An aromatic ring on one of the target's helices, a phenylalanine followed directly by a proline, marks this binding site. The target is a DNA-binding MarR family transcriptional regulator from Pseudomonadota, and the binder is a nanobody.

Target sequence: MTSTSTFPTVLRELLRTHQAFLAYAATHVHTLDLTLPQYDIIITLGDTPGMTFKKLGEKTLITKGTLTGVISRLEDKGLVQRVASETDGRSQIVRLTATGEALYERTFPEHLVFINRIFNDYSPEDVENLESALLRLHETVTTLRSNGSGKLADETDE

Starting nanobody: QVQLQESGGGLVQAGGSLRLSCAASGTLFRIYFMGWYRQAPGKERELVAGIFSSGKMNYADSVKGRFTISRDNAKNTVYLQMNSLKPEDTAVYYCAVIDRGGDEFGDFSLYWGQGTQVTVSS

A model of the two together, with the target as the first chain:
């Protein structure tokens, strides 16, 4: 029996909201002469000693593609550098250059203010309800994926 | 929950000094940034001074040499010492705290104080 399931509606709105958020965030980031993936990496690396490619990939929410290309473009702009890990000389650490750190300092607090405007007309209760709904959905999806990975252990990338 | 308690605003003559204080309380994981923004009537809110978890400090050009930011990590409190005040420093000053949770990206929470009025008369 086919129901008038909310599946297409709920997931469509989630995806549309994600795209709308990216477009909004990009308007500020583009004034910095950067792309969203580039800025995502800058803010992830800011105020840190740097991190491996693996860890950087795990910590970015927007950049889920290939990090190598984005890092190379940031290197070309003089904003990041690669160095050998002090604890494991065979792995590379990505960190901000002095120029990259200065950019981060000038822009990140203002970027968060810009993003926070999205919620200007939300009450604290509105934000809490939205967050709770998203966290519940995220937990459900994550749990179902983990159960499938246990059953299909070869799906685990590591 | 997180609460920001601001104090230290008021009326002062040009050339005078004020010291703003902002204490953060509640469930905080790792304070990444504490700072002060200000908003004058008809203008956008702007960064005045901030201090990162590393201890590095950032100041707006208009306040360099006159304002000093500092932090007491044990009390989760940020201070703004405002010297040589000018009428153009008149604004509502807002404390801002950015808390960075765990290791996951996007785990930032931005908290604002309610604002404290600073008025500098000529």
């Amino acid at each position: 029996m086919t129901s008038t399931s909310t599946f297409p509606t709920v997931l469509r709105e989630l995806l549309r909201t994600h795209q709308a958020f990216l477009a909004y965030a990009a308007t500020h980031v583009h004034t910095l002469d950067l792309t969203l993936p580039q800025y995502d990496i800058i803010i992830t690396l800011g105020d840190t000693p740097g991190m491996t490619f693996k860890k950087l990939g795990e910590k970015t929410l927007i950049t889920k593609g290939t990090l190598t290309g984005v890092i190379s473009r940031l290197e070309d702009k003089g904003l990041v550098q690669r160095v050998a890990s002090e604890t494991d000389g065979r792995s590379q650490i990505v960190r901000l250059t002095a120029t990259g750190e200065a950019l981060y300092e000038r822009t990140f607090p203002e970027h968060l203010v810009f993003i926070n405007r999205i919620f200007n007309d939300y009450s604290p209760e509105d934000v809490e309800n939205l967050e709770s709904a998203l966290l519940r959905l995220h937990e459900t999806v994550t749990t179902l994926r983990s159960n499938g990975s246990g059953k299909l252990a070869d799906e685990t990338d590591e | 929950q997180v609460q920001l308690q601001e104090s230290g605003g008021g009326l002062v003559q040009a050339g005078g000094s004020l010291r703003l204080s902002c204490a953060a309380s509640g469930t905080l994981f790792r304070i990444y940034f504490m700072g002060w923004y200000r908003q004058a009537p008809g203008k956008e809110r702007e960064l005045v001074a901030g201090i990162f978890s590393s201890g590095k400090m950032n100041y707006a050009d208009s306040v360099k040499g006159r304002f000093t930011i500092s932090r007491d990590n044990a009390k989760n409190t940020v201070y703004l010492q405002m010297n040589s005040l000018k009428p153009e420093d008149t604004a509502v000053y807002y404390c801002a705290v950015i808390d960075r949770g765990g290791d996951e990206f996007g785990d930032f929470s931005l908290y604002w104080g309610q604002g404290t009025q600073v008025t500098v008369s000529s």

Residues are numbered sequentially along each chain, not by an antibody scheme. All structures and binding outcomes here are computed predictions, and none has been measured. Each round edits the best design so far, called the template, and is compared with it. Residues belong to the binder unless assigned to the target.

## Round 1: CDR1 and CDR2

Tyr32Asp/Phe52Glu ranks far lower, so the starting design remains the template. Tyr32 lies against target Asp47 and Tyr104, and Phe52 against target Tyr104 and Glu105. The variant cannot be placed reliably. Each edit trades a ring for a negative charge beside an acidic target residue, so repulsion is a plausible cause.

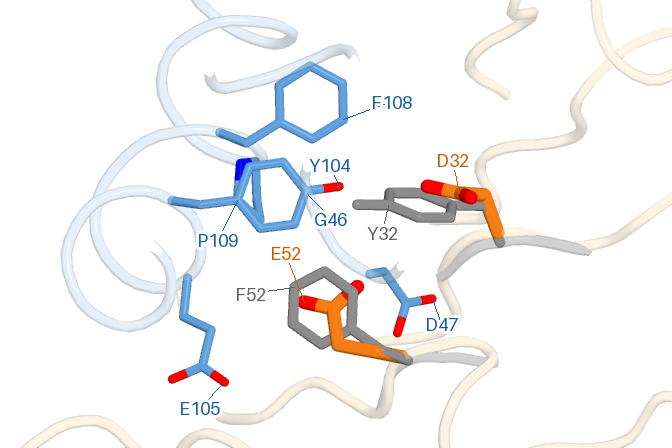
Tyr32Asp/Phe52Glu, laid onto the earlier pose near target Asp47, Tyr104 and Glu105, with old side chains gray, new ones orange and target residues blue. Dashes in these pictures mark polar contacts in a single prediction; the text counts only contacts that most of the models share.

## Round 2: Positions 33, 100 and 108

Phe33Gln/Arg100His/Phe108Val is predicted to weaken binding greatly and is dropped. In the template, Phe33 of CDR1 rests on target Pro109. In CDR3, Phe108 meets the target's own Phe108, while Arg100 grazes target Thr44, Gly46 and Thr48. No dependable pose emerges, perhaps because both aromatic contacts go at once.

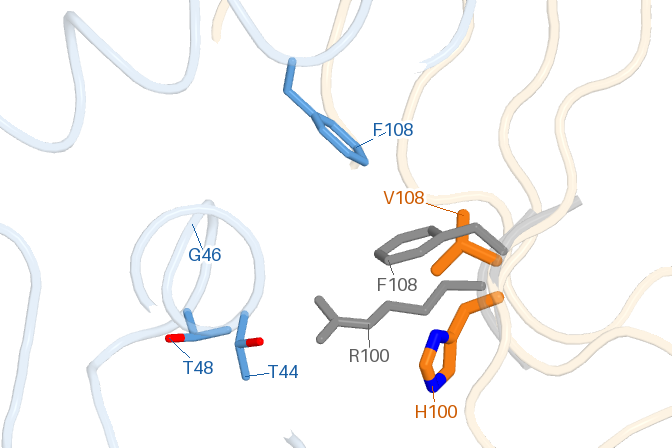
Arg100His/Phe108Val, laid onto the earlier pose beside target Thr44, Gly46, Thr48 and Phe108.

## Round 3: Small side chains in CDR3

Gly106Ala/Leu110Val ranks about level, and the template stays. Ala106 reaches target Met51 and Lys59, where glycine made no lasting contact. The shorter Val110 keeps target Leu112 but loses target Asn116. The gain and loss may offset each other.

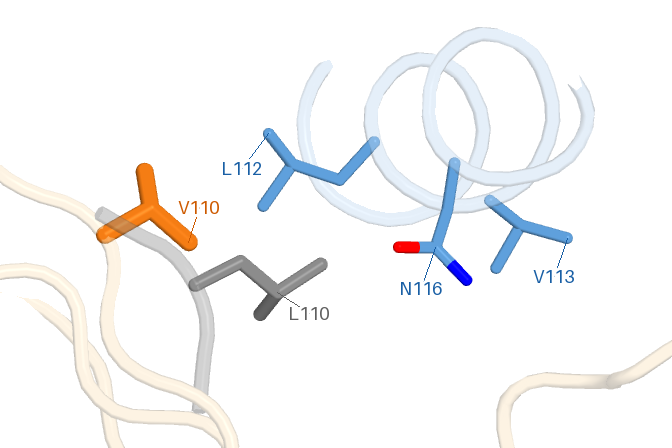
Leu110Val beside target Leu112, Val113 and Asn116.

## Round 4: Three aromatic positions

Tyr32His/Phe33Asn/Phe52Trp ranks lower and is set aside. The pose shifts, and His32 loses the tyrosine's contacts. Asn33 leaves target Pro109 to hydrogen bond with target Asp47, while Trp52 adds that proline to its neighbours. The larger CDR2 ring apparently cannot make up for the rearranged CDR1.

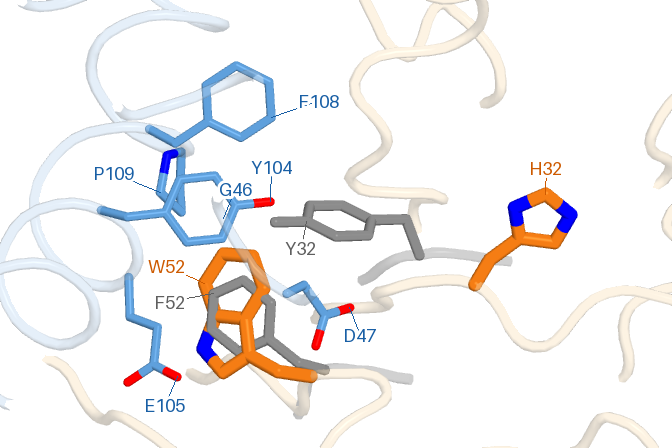
Phe52Trp/Tyr32His near target Asp47, Tyr104, Glu105 and Pro109.

## Round 5: Two basic residues

Predicted binding falls sharply with Lys56Ala/Arg100Asp, which is discarded. The edits remove the salt bridge from Lys56 in CDR2 to target Glu105 and reverse the charge near the target loop carrying Asp47. The variant finds no convincing pose, suggesting that this acidic surface favors positive partners.

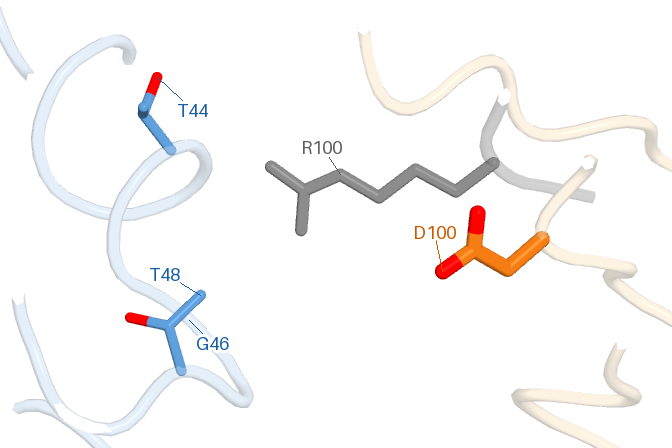
Arg100Asp near target Thr44, Gly46 and Thr48.

## Round 6: The CDR3 rings

Phe105Tyr/Phe108Trp ranks higher and becomes the template. Phe105 lay along target Lys59, Thr60 and Leu61. Tyr105 instead settles among target Phe21, Ile43, Leu61 and Ile62 and hydrogen bonds to target His111. Tyrosine suits such a site, offering a ring to nonpolar walls and a hydroxyl to a polar partner. Trp108 keeps target Phe108 and adds target Ile43, so either edit may contribute.

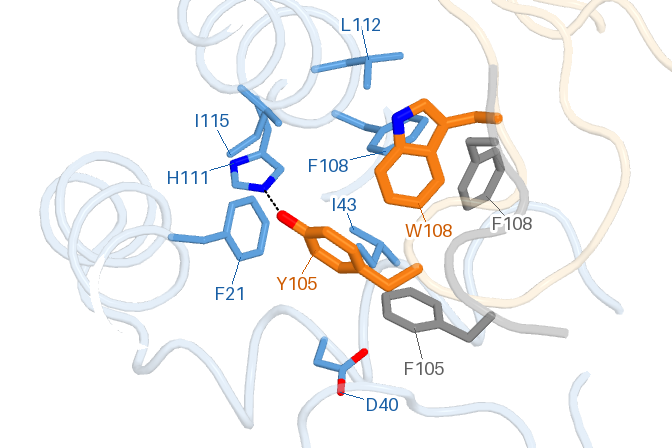
Phe105Tyr/Phe108Trp among target Phe21, Ile43, Phe108 and His111.

## Round 7: Positions 98 and 108

Ile98Gly/Trp108Tyr leaves predicted binding about unchanged and is not adopted. Gly98 gives up the isoleucine's CDR3 contacts with target Pro109 and Leu112, and Tyr108 retains only target Ile43. The pose shifts, bringing framework Tyr37 against target Pro109 and Glu44 against target Arg117. These gains may compensate.

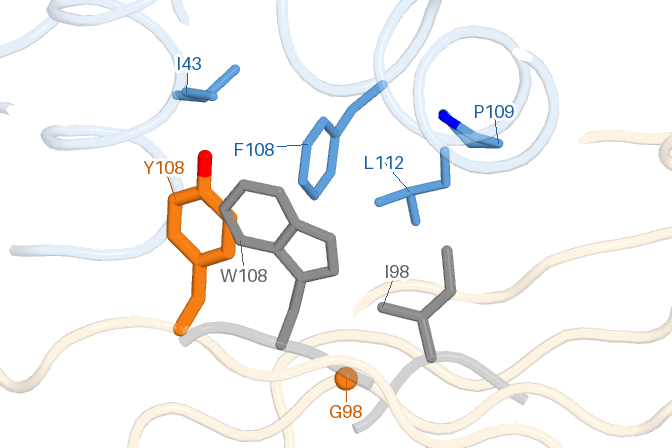
Trp108Tyr/Ile98Gly beside target Ile43, Phe108, Pro109 and Leu112.

## Round 8: Positions 98 and 100

Ile98Phe/Arg100Glu is predicted to weaken binding, so the template stands. Arg100 had been donating hydrogen bonds to target Tyr104 and the backbone of target Ile43 and Gly46. Glutamate cannot do this and pairs with target Lys59 instead. In the shifted pose, Phe98 trades target Pro109 and Leu112 for target Phe108, and Tyr105 loses target Phe21. The new salt bridge seems a poor exchange.

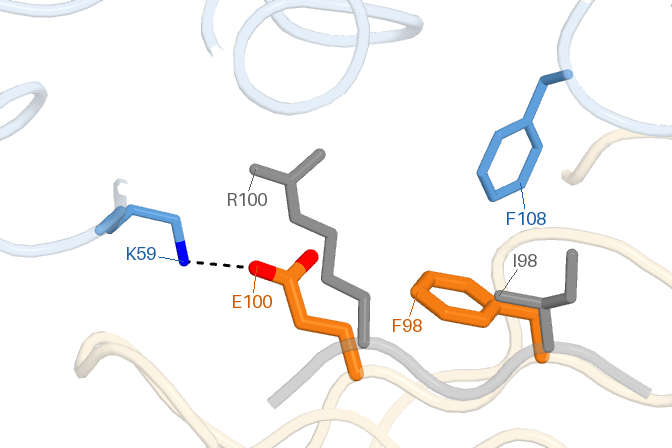
Arg100Glu/Ile98Phe near target Lys59 and Phe108, with the old binder laid onto the new pose.

## Round 9: Positions 32, 104 and 108

Tyr32Asn/Glu104Gly/Trp108Tyr is predicted to strengthen binding, and all three edits are carried forward. Asn32 replaces ring contacts with hydrogen bonds to target Asp47 and Tyr104; unlike the aspartate of round 1, its neutral amide can donate to a carboxylate. Tyr108 bonds to the backbone of target Ile43 while touching target Phe108 and Leu112. Gly104 largely gives up the glutamate's contact with target Lys59. Well-matched polar groups probably help, though no edit is isolated.

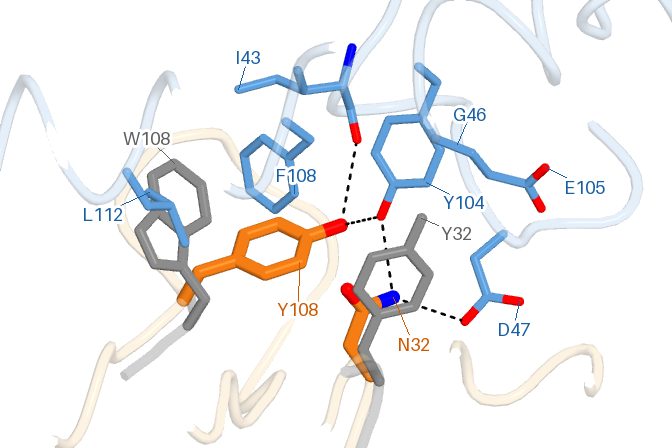
Trp108Tyr/Tyr32Asn near target Ile43, Asp47, Tyr104 and Phe108.

## Round 10: Positions 103 and 106

Asp103Gly/Gly106Asn ranks lower and is not kept. Gly103 removes a CDR3 salt bridge to target Lys59, and Asn106 only brushes target Lys59 and Thr60. Tyr108 also loses its bond to the target backbone. The missing charge pair may have helped steady the loop.

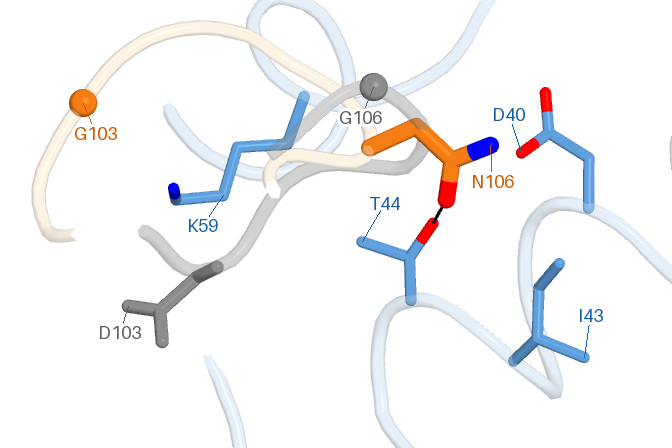
Asp103Gly/Gly106Asn near target Asp40, Thr44 and Lys59, with the old binder laid onto the new pose.

## Round 11: Prolines in CDR3

With Asp103Pro/Gly104Ala/Tyr108Pro, predicted binding weakens and the template is retained. Pro103 loses target Lys59, which Ala104 scarcely reaches. Pro108 still touches target Phe108 but lacks the tyrosine's hydrogen bond and its contact with target Leu112. Prolines may also constrain the loop unfavorably.

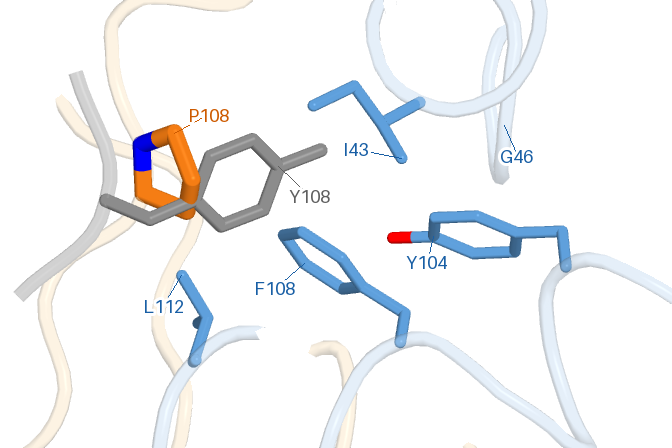
Tyr108Pro beside target Ile43, Phe108 and Leu112.

## Round 12: Positions 53 and 103

Ser53Ala/Asp103Tyr ranks below the template and is dropped. Ala53, in CDR2, lacks the hydroxyl that bonded to target Asp47. Tyr103 spreads over target Thr48, Met51 and Lys59 but cannot form a salt bridge. Broader contact apparently does not repay these polar losses.

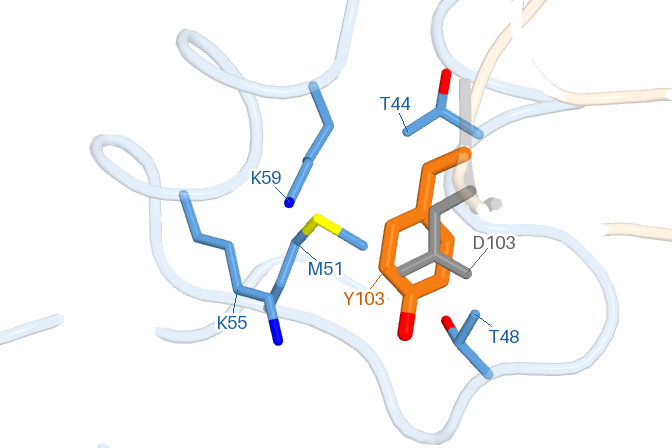
Asp103Tyr near target Thr48, Met51 and Lys59.

## Round 13: Positions 53, 58 and 110

Ser53His/Asn58Asp/Leu110Glu ranks much lower and goes no further. Ser53 bonded to target Asp47, Asn58 of CDR2 skimmed target Glu105, and Leu110 covered target Leu112, Val113 and Asn116. The variant has no trustworthy pose. Placing one carboxylate near a glutamate and another on a mostly nonpolar patch could explain this.

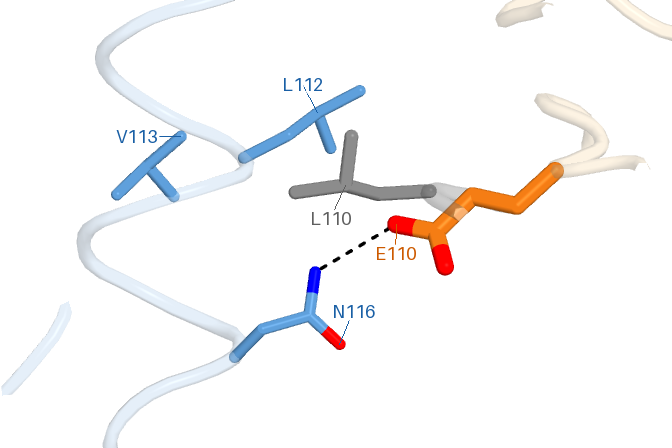
Leu110Glu beside target Leu112, Val113 and Asn116.

## Round 14: Positions 58 and 106

Asn58Leu/Gly106Phe ranks higher, making it the new template. Phe106 reaches target Phe21, Leu61 and Ile62, a hydrophobic cluster that neither alanine nor asparagine engaged from this position. Leu58 only skirts target Glu105, Arg106 and Pro109. Burial of the new ring is the likelier cause, although the edits are not tested apart. Tyr108 meanwhile trades its backbone bond for packing against target Ile43.

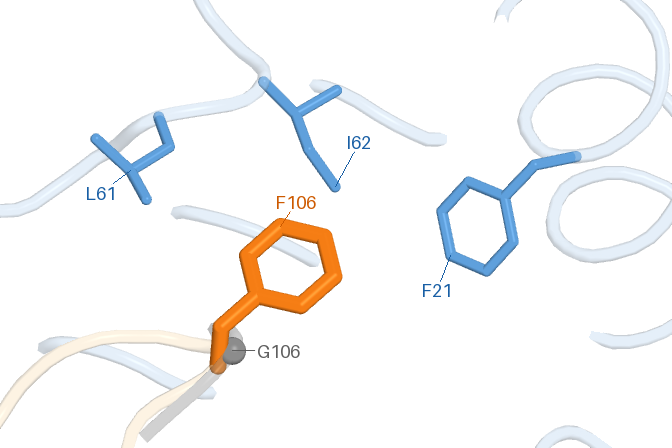
Gly106Phe against target Phe21, Leu61 and Ile62.

## Round 15: Positions 100 and 105

Arg100His/Tyr105Met is predicted to weaken binding substantially and is rejected. His100 loses the arginine's bond to the backbone of target Gly46. Met105 keeps target Ile43, Ile62 and His111 and adds target Asp40, but no longer hydrogen bonds to the histidine. Tyr108 also loses a bond to target Tyr104. Since new backbone bonds form to target Lys59, the contacts only partly explain so large a drop.

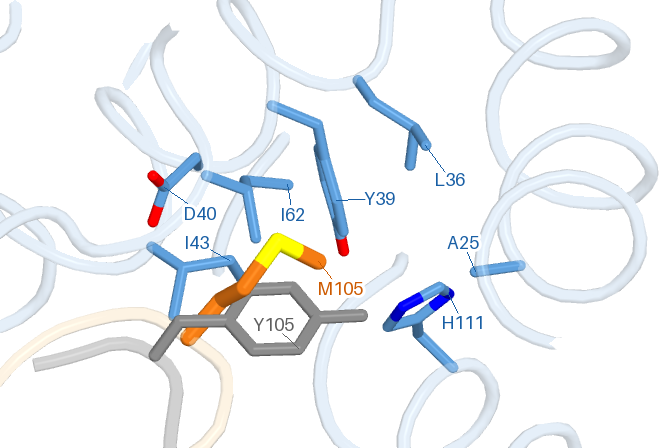
Tyr105Met among target Asp40, Ile43, Ile62 and His111.

## Round 16: Positions 33, 53 and 108

Phe33Leu/Ser53Gln/Tyr108Gly ranks far lower, leaving the template in place. Leu33 still meets target Pro109, and Gln53 gives up only a faint contact with target Asp47. Gly108, however, forfeits target Ile43, Phe108 and the hydrogen bond to target Tyr104. Removing this central ring is probably the main cost.

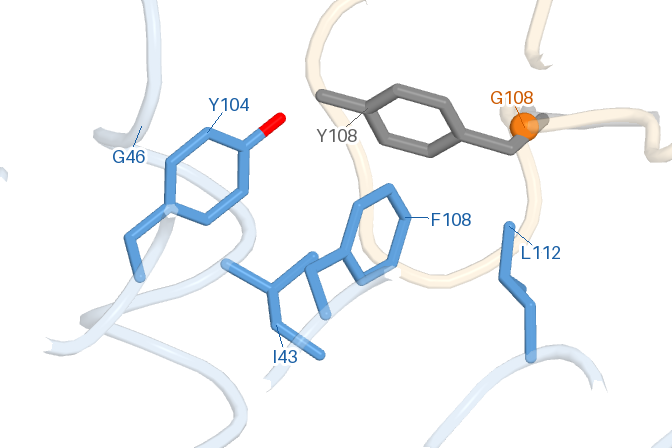
Tyr108Gly beside target Ile43, Tyr104, Phe108 and Leu112.

## Round 17: Positions 33 and 56

Phe33Trp/Lys56Arg ranks about the same and is not carried forward. Trp33 sits on target Pro109 as phenylalanine did, and Arg56 forms a salt bridge with target Glu105, which the template's lysine simply touches. Both edits preserve side-chain character, which may be why they are tolerated.

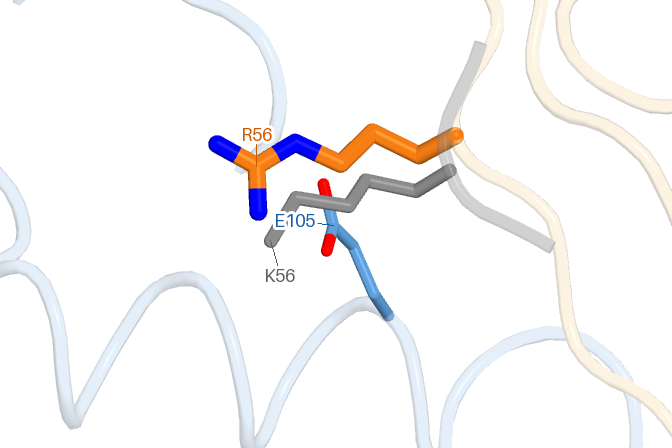
Lys56Arg beside target Glu105.

## What the target wants

The best design comes from round 14 and differs from the start by Tyr32Asn/Asn58Leu/Glu104Gly/Phe105Tyr/Gly106Phe/Phe108Tyr. It ranks far higher than the starting nanobody, and its interface is predicted with confidence.

Final nanobody: QVQLQESGGGLVQAGGSLRLSCAASGTLFRINFMGWYRQAPGKERELVAGIFSSGKMLYADSVKGRFTISRDNAKNTVYLQMNSLKPEDTAVYYCAVIDRGGDGYFDYSLYWGQGTQVTVSS

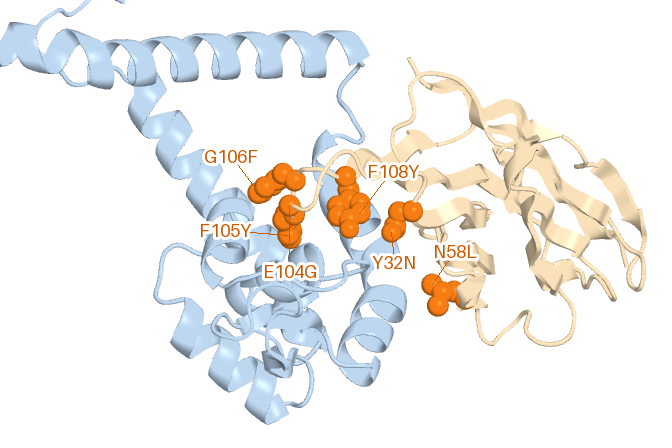
The final complex, with the target pale blue, the binder pale orange and side chains that differ from the start shown as orange spheres.

The predictions favor an aromatic CDR3. Tyr105 lies against target Ile43 and Ile62 and bonds to target His111. Phe106 covers target Phe21, Leu61 and Ile62, while Tyr108 joins target Ile43, Phe108 and Tyr104. Along the target helix bearing Pro109, Leu112 and Val113, the favored partners are a ring at binder position 33 and a nonpolar side chain at 110, supported by Phe52, Ile98 and framework Tyr37 and Trp112.

Around this core, the predictions favor matched polar groups: Asn32 for target Asp47 and Tyr104, Arg100 for the backbone of target Gly46, lysine or arginine at 56 for target Glu105, and Asp103 near target Lys59. Every variant that replaces Arg100 or Asp103 ranks lower, though always with other edits present. On the same combined evidence, the changes to avoid are acidic side chains facing target Asp47 or Glu105, charge on the target's Leu112 and Val113 patch, and loss of the ring at binder position 108.